# Side-chain replacements in a minibinder against a bacterial sulfatase-modifying factor domain

The target is a bacterial protein containing a sulfatase-modifying factor enzyme domain, and the sequence used may represent only one domain of it.

Target sequence: MRASVEDLQALVIDARAHTFDLVRDLSEEQSRVPLLLTINPFLWEIGHVAYFQEYWVLQHAAGRPPIRSGGDGLYDSAKVAHDARWNLPLPSRAETLHYMLEVRDRVMNYMYSSFDPSRDAYFVLLSVFHEDMHDEAFFITRQTLGYPFPAALQRRDAPPVPVPETSDVSIPGGEYTIGSTADEGFIFDNEKWAHTVSVPAFRISRSLVTQKEFLNFVEAAGAPPPVYWKRAEDGRWLRRHFAEWIPLEPQRPVSNISWFQADAYCRWADRRLPTEFEWEIAARHGGCNQMFGSVWQWTSSDFLPYPGFSEDPYKEYSSPWFRTHKTLRGGAFTTCSRMMRPAYRNFYTPERSDIWAGFRTCALES

The site combines helices, strands and loops, and presents aromatic, aliphatic and charged side chains. It is addressed by a 68-residue minibinder with two helices and a C-terminal tail.

Starting binder sequence: MDEEWEEDKELLEEMMEIYEEWAQALDDAGDPDPEVVRAAREAWWEFIEVYQEVTREVARKHHFFRPF

Co-folded model of the target and the binder:
């Protein structure tokens, strides 16, 4: 509930260290990327991460003037059009990395001196979770561009997988609590607030849909393959994992598929996607494997506000996206563990296949 | 601006409704002819391409994309 100053400082340090691990091996040339709708230039995005923390913690909460003039014009994502980000007069990479350290150091000094935990802890935590989300975006950008997995994080790029199970978990019908309460630490407004839902009995797969299972669908139905698969000259299927083309891993979850591909698979298999409520209930019930930290899991649910929803100060992680996005749960191997909670909601438009998203299925009948 | 954004949201919702109606109709067809399945798969993929194009245009118009 109430984080100590030492806990908050550790989080600020940890998040910034992870950001550096993701970007410090990139050359100046690699930091300048092509204009693609689903990514930002690395140089812009690292400056944006630092700017967001400066704005909410040092300017908004602490009441301090900007460190540099013109930060809003460079880095405020609400003011700076996506396409414009490739042509901004950005500081050099060295200057931008220095800015990131300067903001961190000033936030640390603020927490040693005039920090008011009851007022300001929220904004420190907001900046940490915002950085965590952008750190996952850096992984997505590296995957999109075919860059190597970050050298500092190499041992986490291929997590072990359990042997897949073909059975379902049966979950009884009843009333269940969905969403988050105030005593759960930092939560985004889209999780607010815990409320009761009535859910019919359902059966949900113990395992995620595997690369082998999805390949069967691609071949039997002539469906489009996942975006990062290709067929080698010898007829074997390969998938691109960052800079490398590797053989499919039959037991590993399928990833980098759109909601449409997941839905089409389910219809072909006489199954369905879980609702986000069914997913959250299953995550708390137990019995399913790989609920967290493998791939984001598409649900059938539209991203919608919960009863009693009101915007937090940072509304850009909720209100603009309601109705047009599908929810995903569980987090991927690229997701910071801080965000791996049953009630955490992610969301993308259904055509997105550049993210590490796969799925599990429900039986059509209980 | 907010009003134009709401109109574009409604467009995307309508396209999803069309997808769902089409997908349900195919499910309801029972044991479909292989040629019907092939044609439906082609139409499905074509619709997804159109959806992607519309989503990209909406994102460009409103500076909309998942920024994180």
């Amino acid at each position: 509930m109430r984080a100590s100053v030492e806990d908050l400082q550790a989080l600020v340090i940890d998040a910034r260290a992870h950001t550096f691990d993701l970007v410090r091996d990139l050359s100046e040339e690699q930091s300048r990327v092509p204009l693609l709708l689903t990514i930002n230039p690395f140089l812009w995005e690292i400056g944006h991460v630092a700017y967001f923390q400066e704005y909410w913690v040092l300017q908004h909460a602490a009441g301090r003037p900007p460190i540099r003039s013109g930060g809003d014009g460079l880095y405020d994502s609400a003011k700076v059009a996506h396409d414009a980000r490739w042509n901004l007069p950005l500081p050099s990479r060295a200057e931008t990395l220095h800015y990131m350290l300067e903001v961190r150091d000033r936030v640390m000094n603020y927490m040693y001196s005039s920090f008011d935990p009851s007022r300001d802890a929220y904004f420190v935590l907001l900046s940490v979770f915002h950085e965590d989300m952008h750190d996952e975006a850096f992984f997505i950008t590296r995957q999109t561009l075919g860059y190597p997995f970050p050298a500092a994080l190499q041992r986490r790029d291929a997590p072990p997988v359990p042997v897949p199970e073909t059975s379902d978990v049966s979950i009884p019908g009843g009333e269940y609590t969905i969403g988050s309460t105030a005593d759960e630490g930092f939560i985004f407004d889209n999780e607010k607030w815990a409320h009761t839902v009535s859910v019919p009995a359902f059966r949900i797969s113990r395992s995620l849909v595997t690369q082998k299972e999805f390949l069967n669908f691609v071949e039997a139905a002539g469906a489009p393959p996942p975006v990062y698969w290709k067929r080698a000259e010898d007829g074997r299927w390969l998938r691109r994992h960052f800079a490398e083309w590797i053989p499919l891993e039959p037991q590993r979850p399928v990833s980098n598929i759109s909601w449409f591909q997941a839905d089409a698979y389910c219809r072909w298999a006489d199954r369905r996607l879980p609702t986000e409520f069914e997913w959250e209930i299953a995550a708390r019930h137990g019995g399913c494997n790989q609920m967290f930290g493998s791939v984001w899991q598409w649900t059938s649910s539209d991203f919608l506000p919960y009863p009693g929803f009101s915007e937090d100060p940072y509304k850009e992680y909720s209100s603009p996206w309601f109705r047009t996005h599908k929810t995903l749960r569980g987090g991927a191997f690229t997701t910071c563990s801080r965000m791996m909670r049953p009630a955490y909601r992610n969301f993308y438009t259904p055509e997105r296949s550049d993210i590490w998203a796969g799925f599990r299925t429900c039986a059509l009948e209980s | 601006m907010d009003e134009e954004w709401e109109e574009d949201k409604e467009l995307l919702e309508e396209m999803m409704e069309i997808y769902e109606e089409w997908a349900q109709a195919l499910d309801d067809a029972g044991d479909p002819d292989p040629e019907v399945v092939r044609a439906a798969r082609e139409a499905w993929w074509e619709f997804i391409e159109v959806y992607q194009e519309v989503t990209r245009e909406v994102a460009r118009k409103h500076h909309f994309f998942r920024p994180f």

All structures and effects on binding are computed predictions, and none is measured. Each design introduces replacements into the best binder so far, termed the parent sequence.

## Glu6Met + Arg66Leu

The predicted affinity of Glu6Met + Arg66Leu is lower than that of the parent sequence, which is retained. In the first helix, Met6 forfeits a salt bridge to target Arg323. In the tail, Arg66 hydrogen-bonds to target Asn346 and the Phe347 backbone and lies against Phe347 and Tyr348, whereas leucine reaches only target Ile39. Either loss of polar contacts could be responsible.

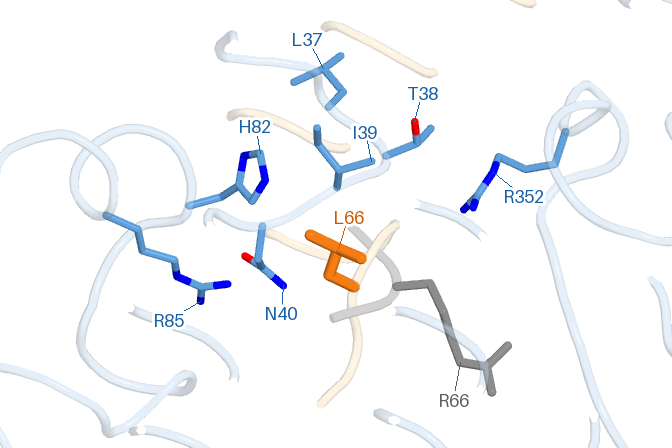
Arg66Leu near target Ile39, Asn40 and Arg352, with the old side chain in gray, the new in orange and target residues in blue. Dashes in these pictures mark polar contacts in a single prediction; the text follows the consensus of the predictions, so the two can differ.

## Tyr51Phe + Phe65Tyr

The binder with Tyr51Phe + Phe65Tyr is predicted to outbind the parent sequence, and both replacements are carried forward. In the second helix, Phe51 keeps target Phe260 but releases Pro350 and Glu351. Tail residue 65 moves from target His82 to Leu37, Thr38, Glu351 and Arg352, hydrogen-bonding to Glu351. The added hydroxyl may help seat the tail, although the two contributions cannot be separated.

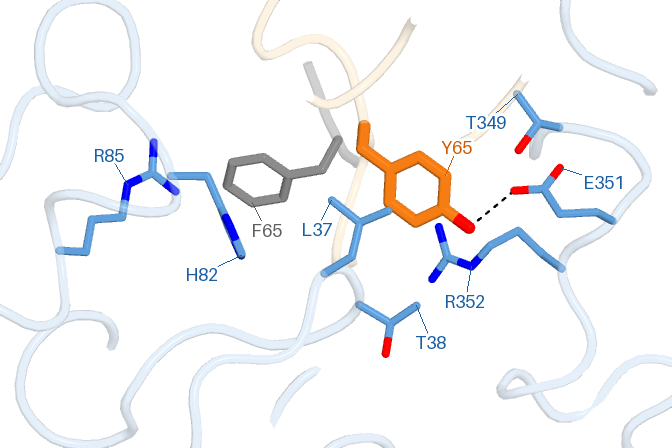
Phe65Tyr with target Leu37, Thr38, His82, Glu351 and Arg352.

## Asp27Thr + Arg60Glu + Phe64Ile

The computed effect of Asp27Thr + Arg60Glu + Phe64Ile on binding is unfavorable, and the design is set aside. Uncharged Thr27 cannot maintain the first helix's salt bridge to target Arg267. Ile64 retains target Trp321 but loses His325 and Thr349, while Glu60 still meets target Leu37. The missing charge pair is one plausible cause.

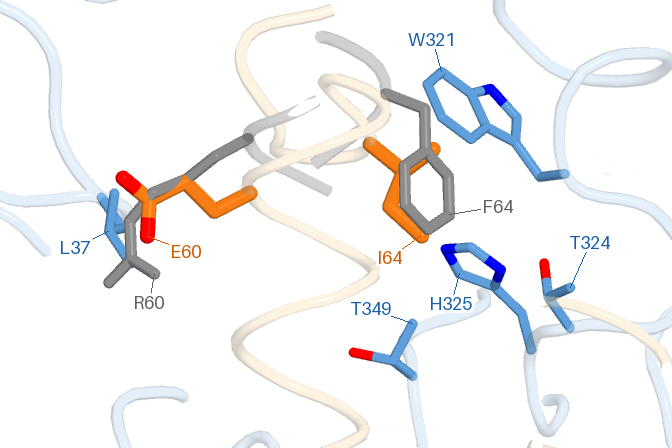
Phe64Ile and Arg60Glu with target Leu37, Trp321, His325 and Thr349.

## Ala23Phe + Gln24Tyr

The modelled affinity of Ala23Phe + Gln24Tyr is far lower, so the parent sequence stands. In the first helix, Phe23 touches target Arg267 as alanine does, and Tyr24 finds no stable partner. Binder Asp27, however, loses its salt bridge to that arginine, suggesting that the added aromatic bulk crowds the pair apart.

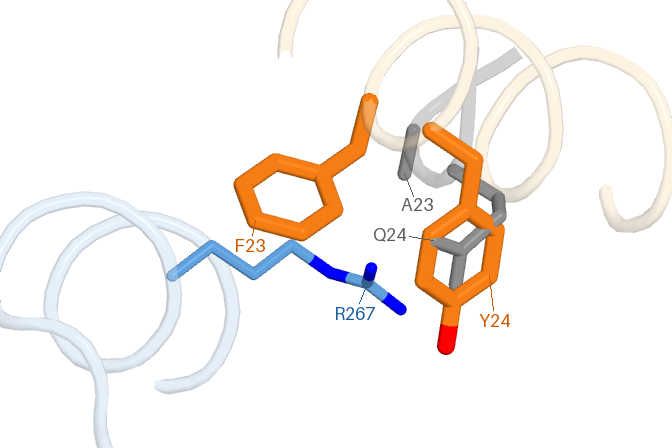
Ala23Phe and Gln24Tyr beside target Arg267.

## Met16Leu + Ile48Leu + Arg60Met

The binder with Met16Leu + Ile48Leu + Arg60Met is expected to fall far short of the parent sequence and is discarded. Flexible Met16 spans target Trp259, Phe260, Lys326 and Pro350, whereas branched leucine reaches only Phe260 and Pro350. In the second helix, Leu48 stays on target Phe260, and Met60 largely withdraws from target Leu37. Binder Glu6 also loses its salt bridge. A poorer fit to the hydrophobic patch may contribute, but no single replacement can be blamed.

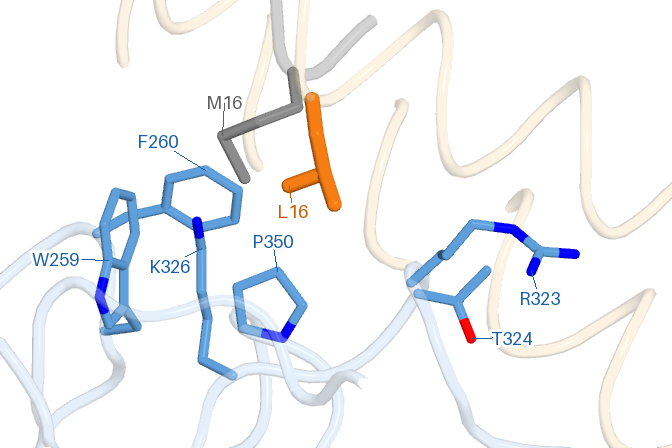
Met16Leu with target Trp259, Phe260, Lys326 and Pro350.

## Trp45Phe + Tyr65Gly

For Trp45Phe + Tyr65Gly, the prediction is strongly unfavorable, and the parent sequence is kept. In the second helix, Phe45 holds target Pro224 but loses Gln261 and Ala264. Gly65 gives up all of the tyrosine's contacts and only grazes target Ser77 and Arg85. Binder Arg60 and Phe64 also lose contacts, so glycine's backbone freedom may unsettle the surrounding segment.

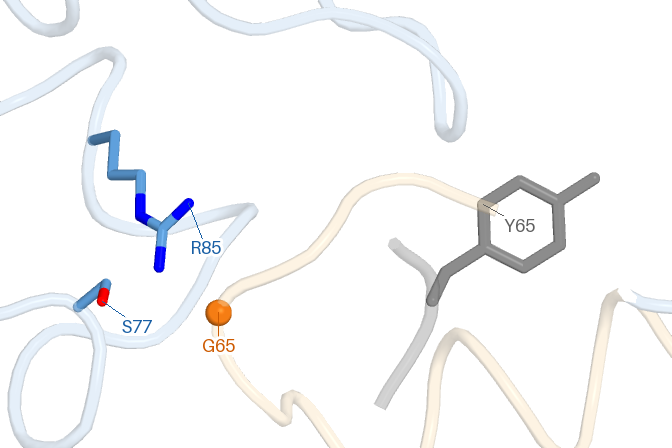
Tyr65Gly near target Ser77 and Arg85, with the old binder superimposed on the new pose.

## Phe64Leu + Pro67Asn

The predicted affinity of Phe64Leu + Pro67Asn is higher, and this design becomes the parent sequence. Leu64 exchanges the ring's contacts with target Trp321, His325 and Thr349 for packing against Thr324 and a backbone hydrogen bond to His325. Where Pro67 only skims the surface, Asn67 rests on target His82 and hydrogen-bonds to the Leu37 backbone and, through its own backbone, to target Asn40 and Arg85. Unlike proline, asparagine offers a backbone NH and a polar side chain, which may help anchor the tail.

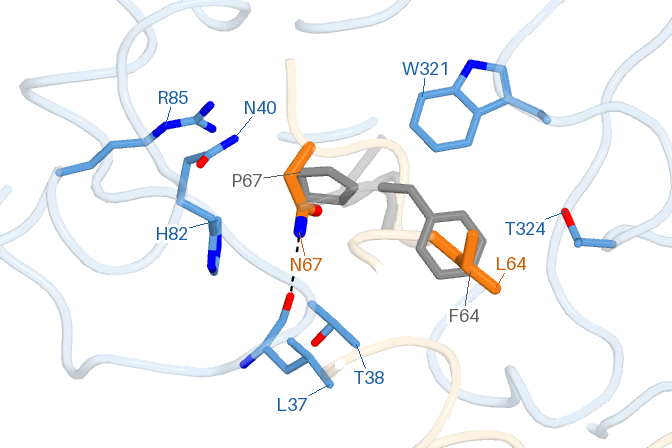
Pro67Asn and Phe64Leu with target Leu37, Asn40, His82, Arg85 and Thr324.

## Lys9Val + Trp45Phe + Thr55Ile

The binder with Lys9Val + Trp45Phe + Thr55Ile is modelled to outbind the parent sequence, and all three replacements are adopted. Lys9 by now lacks a stable partner, whereas valine sits against target Arg323 and Thr324 and removes a positive charge near that arginine. Binder Glu6 and Glu13 both regain salt bridges to it. Phe45 keeps target Phe217 and Gly222 through Pro224, despite losing the indole's hydrogen bonds. Ile55 trades target Pro350 for Phe260 while retaining Glu351. Better charge matching and hydrophobic packing may both contribute.

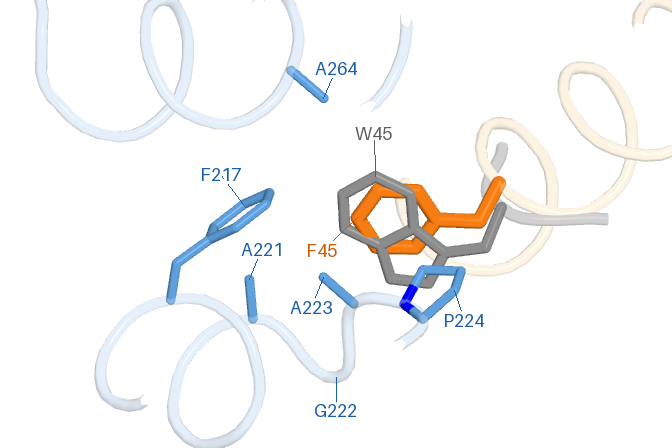
Trp45Phe with target Phe217, Ala221 through Pro224, and Ala264.

## His63Asp + Arg66Lys

The computed effect of His63Asp + Arg66Lys is neutral, leaving the parent sequence in place. Tail residue 63 remains peripheral. Lys66 preserves packing with target Trp321, Phe347 and Tyr348 and the hydrogen bond to Asn346, though not that to the Phe347 backbone. Another long, cationic side chain apparently suffices.

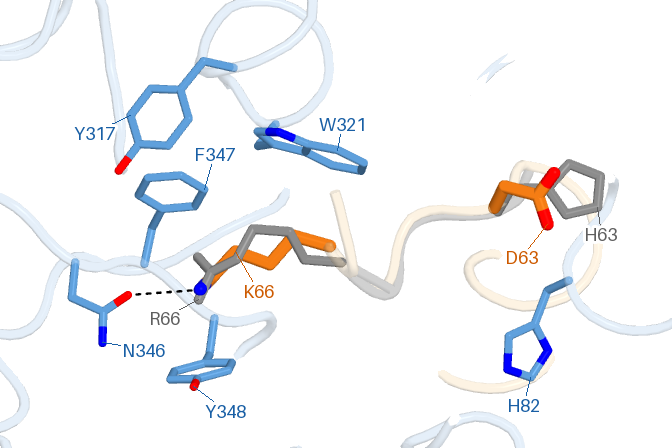
Arg66Lys and His63Asp with target His82, Trp321, Asn346, Phe347 and Tyr348.

## Pro34Lys + Ala59Thr

The expected affinity of Pro34Lys + Ala59Thr is about the same, and neither replacement is kept. Residue 34, early in the second helix, has no lasting target contact in either form. Thr59 gains target Leu37, but small losses elsewhere, including binder Tyr65 leaving target Thr38, may offset this.

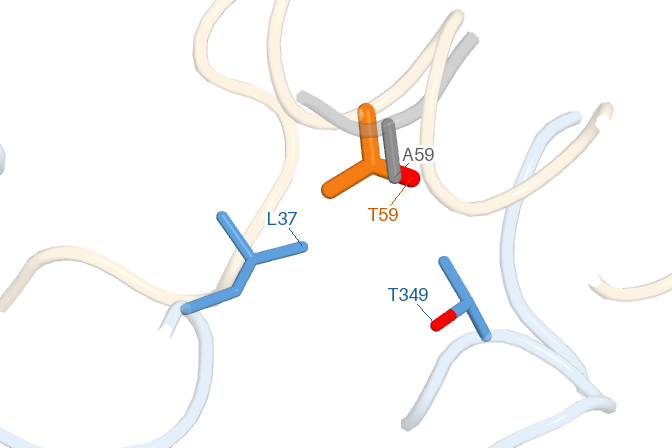
Ala59Thr with target Leu37 and Thr349.

## Gly30Lys + His63Asp + Arg66Lys

The binder with Gly30Lys + His63Asp + Arg66Lys is predicted to roughly match the parent sequence, which stays. Residue 30, between the helices, does not engage the target, and Asp63 hardly does. Lys66 here reproduces the arginine's hydrogen bonds to both target Asn346 and Phe347, consistent with the unchanged outcome.

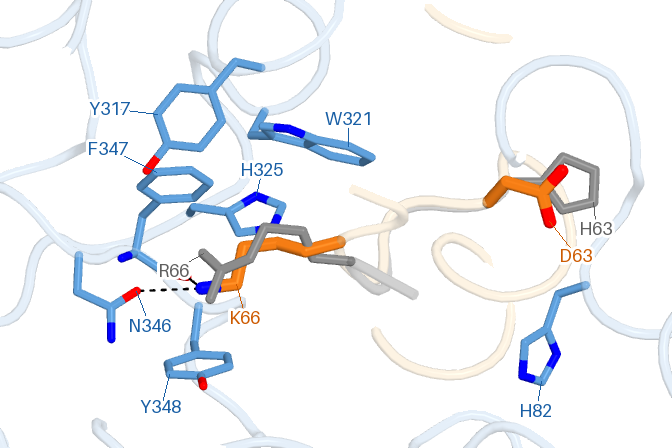
Arg66Lys and His63Asp near target Trp321, His325, Asn346, Phe347 and Tyr348.

## Gly30Lys + His63Asp

Gly30Lys + His63Asp is computed to be neutral and is not adopted. Lys30 has no partner, and Asp63, like histidine, merely brushes target Trp321. Comparison with the preceding design isolates Arg66Lys and indicates that it makes little difference.

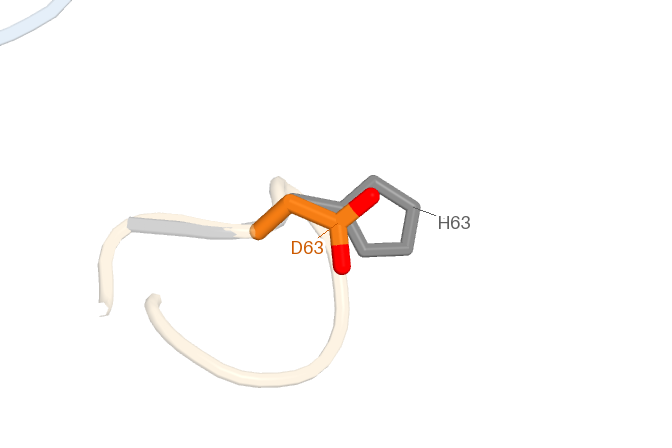
His63Asp, with no target residue near enough to be drawn.

## Asp2Ser + Glu42Lys + His63Asp

The modelled affinity of Asp2Ser + Glu42Lys + His63Asp is essentially that of the parent sequence, which is retained. Residue 2 near the N-terminus and residue 42 in the second helix remain outside the interface, and residue 63 stays at its edge. Charge seems to matter little at these positions.

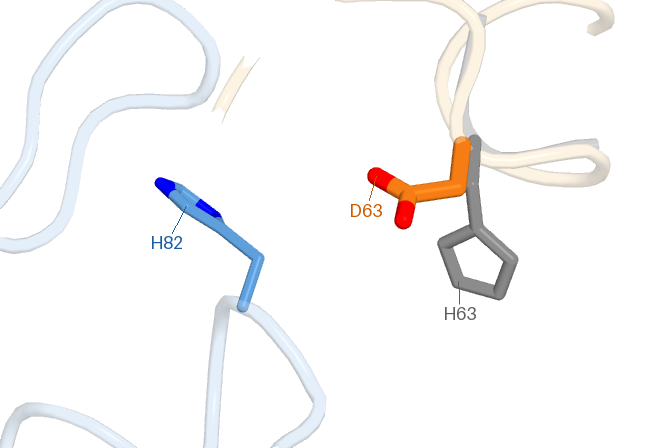
His63Asp near target His82.

## Glu13Arg + Gly30Lys

The binder with Glu13Arg + Gly30Lys is expected to bind about as well as the parent sequence and does not replace it. Charge reversal in the first helix removes a salt bridge to target Arg323, while Lys30 again contacts nothing. The bridge may be dispensable because binder Glu6 still pairs with the same arginine.

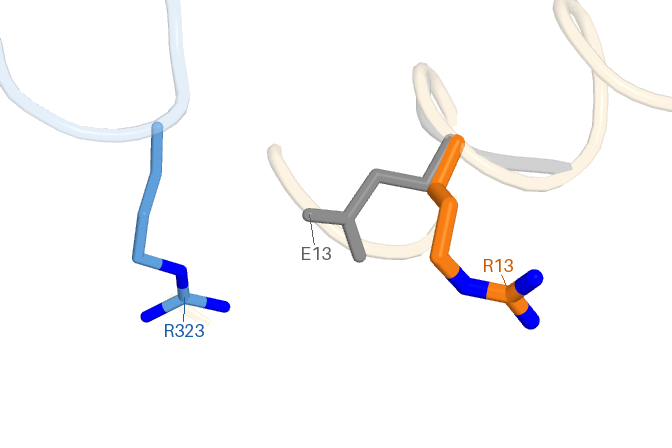
Glu13Arg beside target Arg323.

## Tyr65Ala + Arg66Lys + Phe68Gly

For Tyr65Ala + Arg66Lys + Phe68Gly, the prediction is neutral, and the parent sequence stands. Ala65 keeps target Leu37 but loses Thr38, Glu351 and Arg352. Lys66 retains the hydrogen bonds to target Asn346 and Phe347 and adds one from its backbone to Arg352. Terminal residue 68 makes only glancing contact in either form. The new bond may compensate, but the contacts do not fully explain why losing tyrosine costs so little.

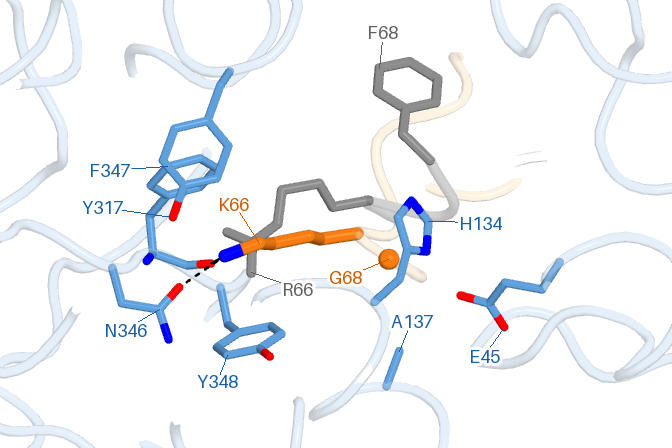
Arg66Lys and Phe68Gly with target His134, Asn346, Phe347 and Tyr348.

## Gln52Ser + Arg66Lys

The computed affinity of Gln52Ser + Arg66Lys is about unchanged, and the design is not carried forward. In the second helix, the shorter Ser52 keeps target Glu351 but loses Phe260 and a hydrogen bond to Ser258. Lys66 preserves most of the arginine's contacts. New packing of binder Ile55 against target Thr349 and Pro350 may make up the difference.

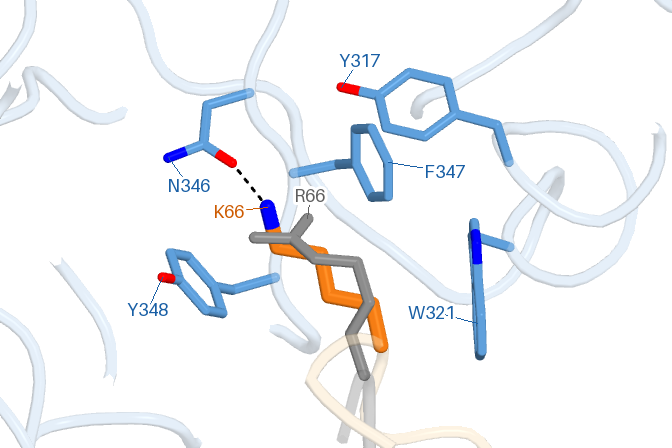
Arg66Lys with target Tyr317, Trp321, Asn346, Phe347 and Tyr348.

## Ala23Gly + Gly30Lys + Ala59Thr

The binder with Ala23Gly + Gly30Lys + Ala59Thr is predicted to be on a par with the parent sequence, which is kept. Gly23 nearly loses touch with target Arg267, and Lys30 remains free. Thr59 reaches target Leu37, while binder Tyr65 loses its hydrogen bond to target Glu351 and binder Asn67 gains bonds to target Ser77 and Arg85. These shifts plausibly cancel.

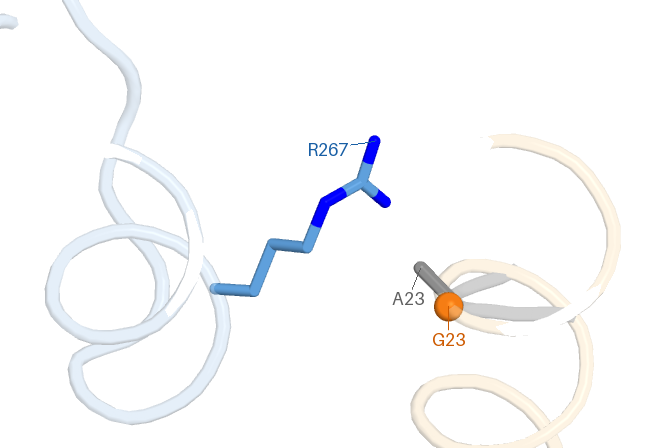
Ala23Gly beside target Arg267.

## The resulting binder and the preferences of the site

The best design is the one produced by Lys9Val + Trp45Phe + Thr55Ile, which also carries Tyr51Phe + Phe65Tyr and Phe64Leu + Pro67Asn. It is predicted to bind far better than the starting sequence, with a confidently modelled interface.

Final binder sequence: MDEEWEEDVELLEEMMEIYEEWAQALDDAGDPDPEVVRAAREAWFEFIEVFQEVIREVARKHHLYRNF

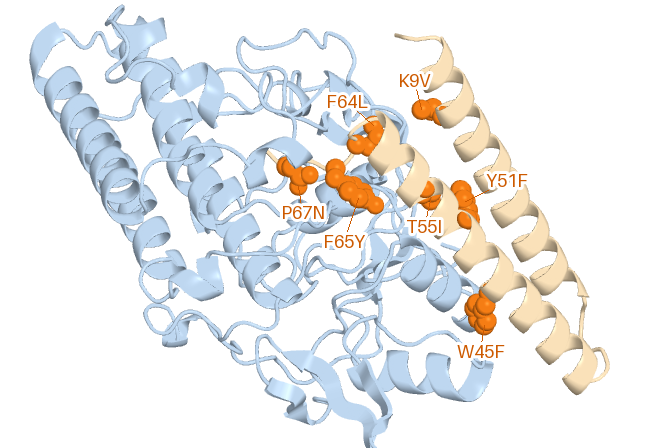
The final complex, with the target in pale blue, the binder in pale orange and side chains that differ from the start as orange spheres.

The predictions favor a hydrophobic helical face around target Trp259 and Phe260, formed by binder Met16, Tyr19, Ile48, Phe51 and Ile55, with an aromatic residue 45 against target Pro224. Acidic residues flank this core: binder Asp27 pairs with target Arg267 beside a small residue 23, and binder Glu6 pairs with target Arg323 beside nonpolar Val9.

In the binder's tail, they favor Leu64, a residue 65 that reaches target Leu37, arginine or lysine at 66 for target Asn346 and Phe347, and a hydrogen-bonding asparagine at 67. Binder positions 2, 13, 30, 34, 42, 52, 59, 63 and 68 tolerate the replacements tried.

Because replacements are made in groups, the features to avoid are inferred: aromatic bulk at binder positions 23 and 24, loss of the acid at 27, leucine at 16 and 48, glycine at 65, and nonpolar residues in place of the charges at 6, 60 and 66.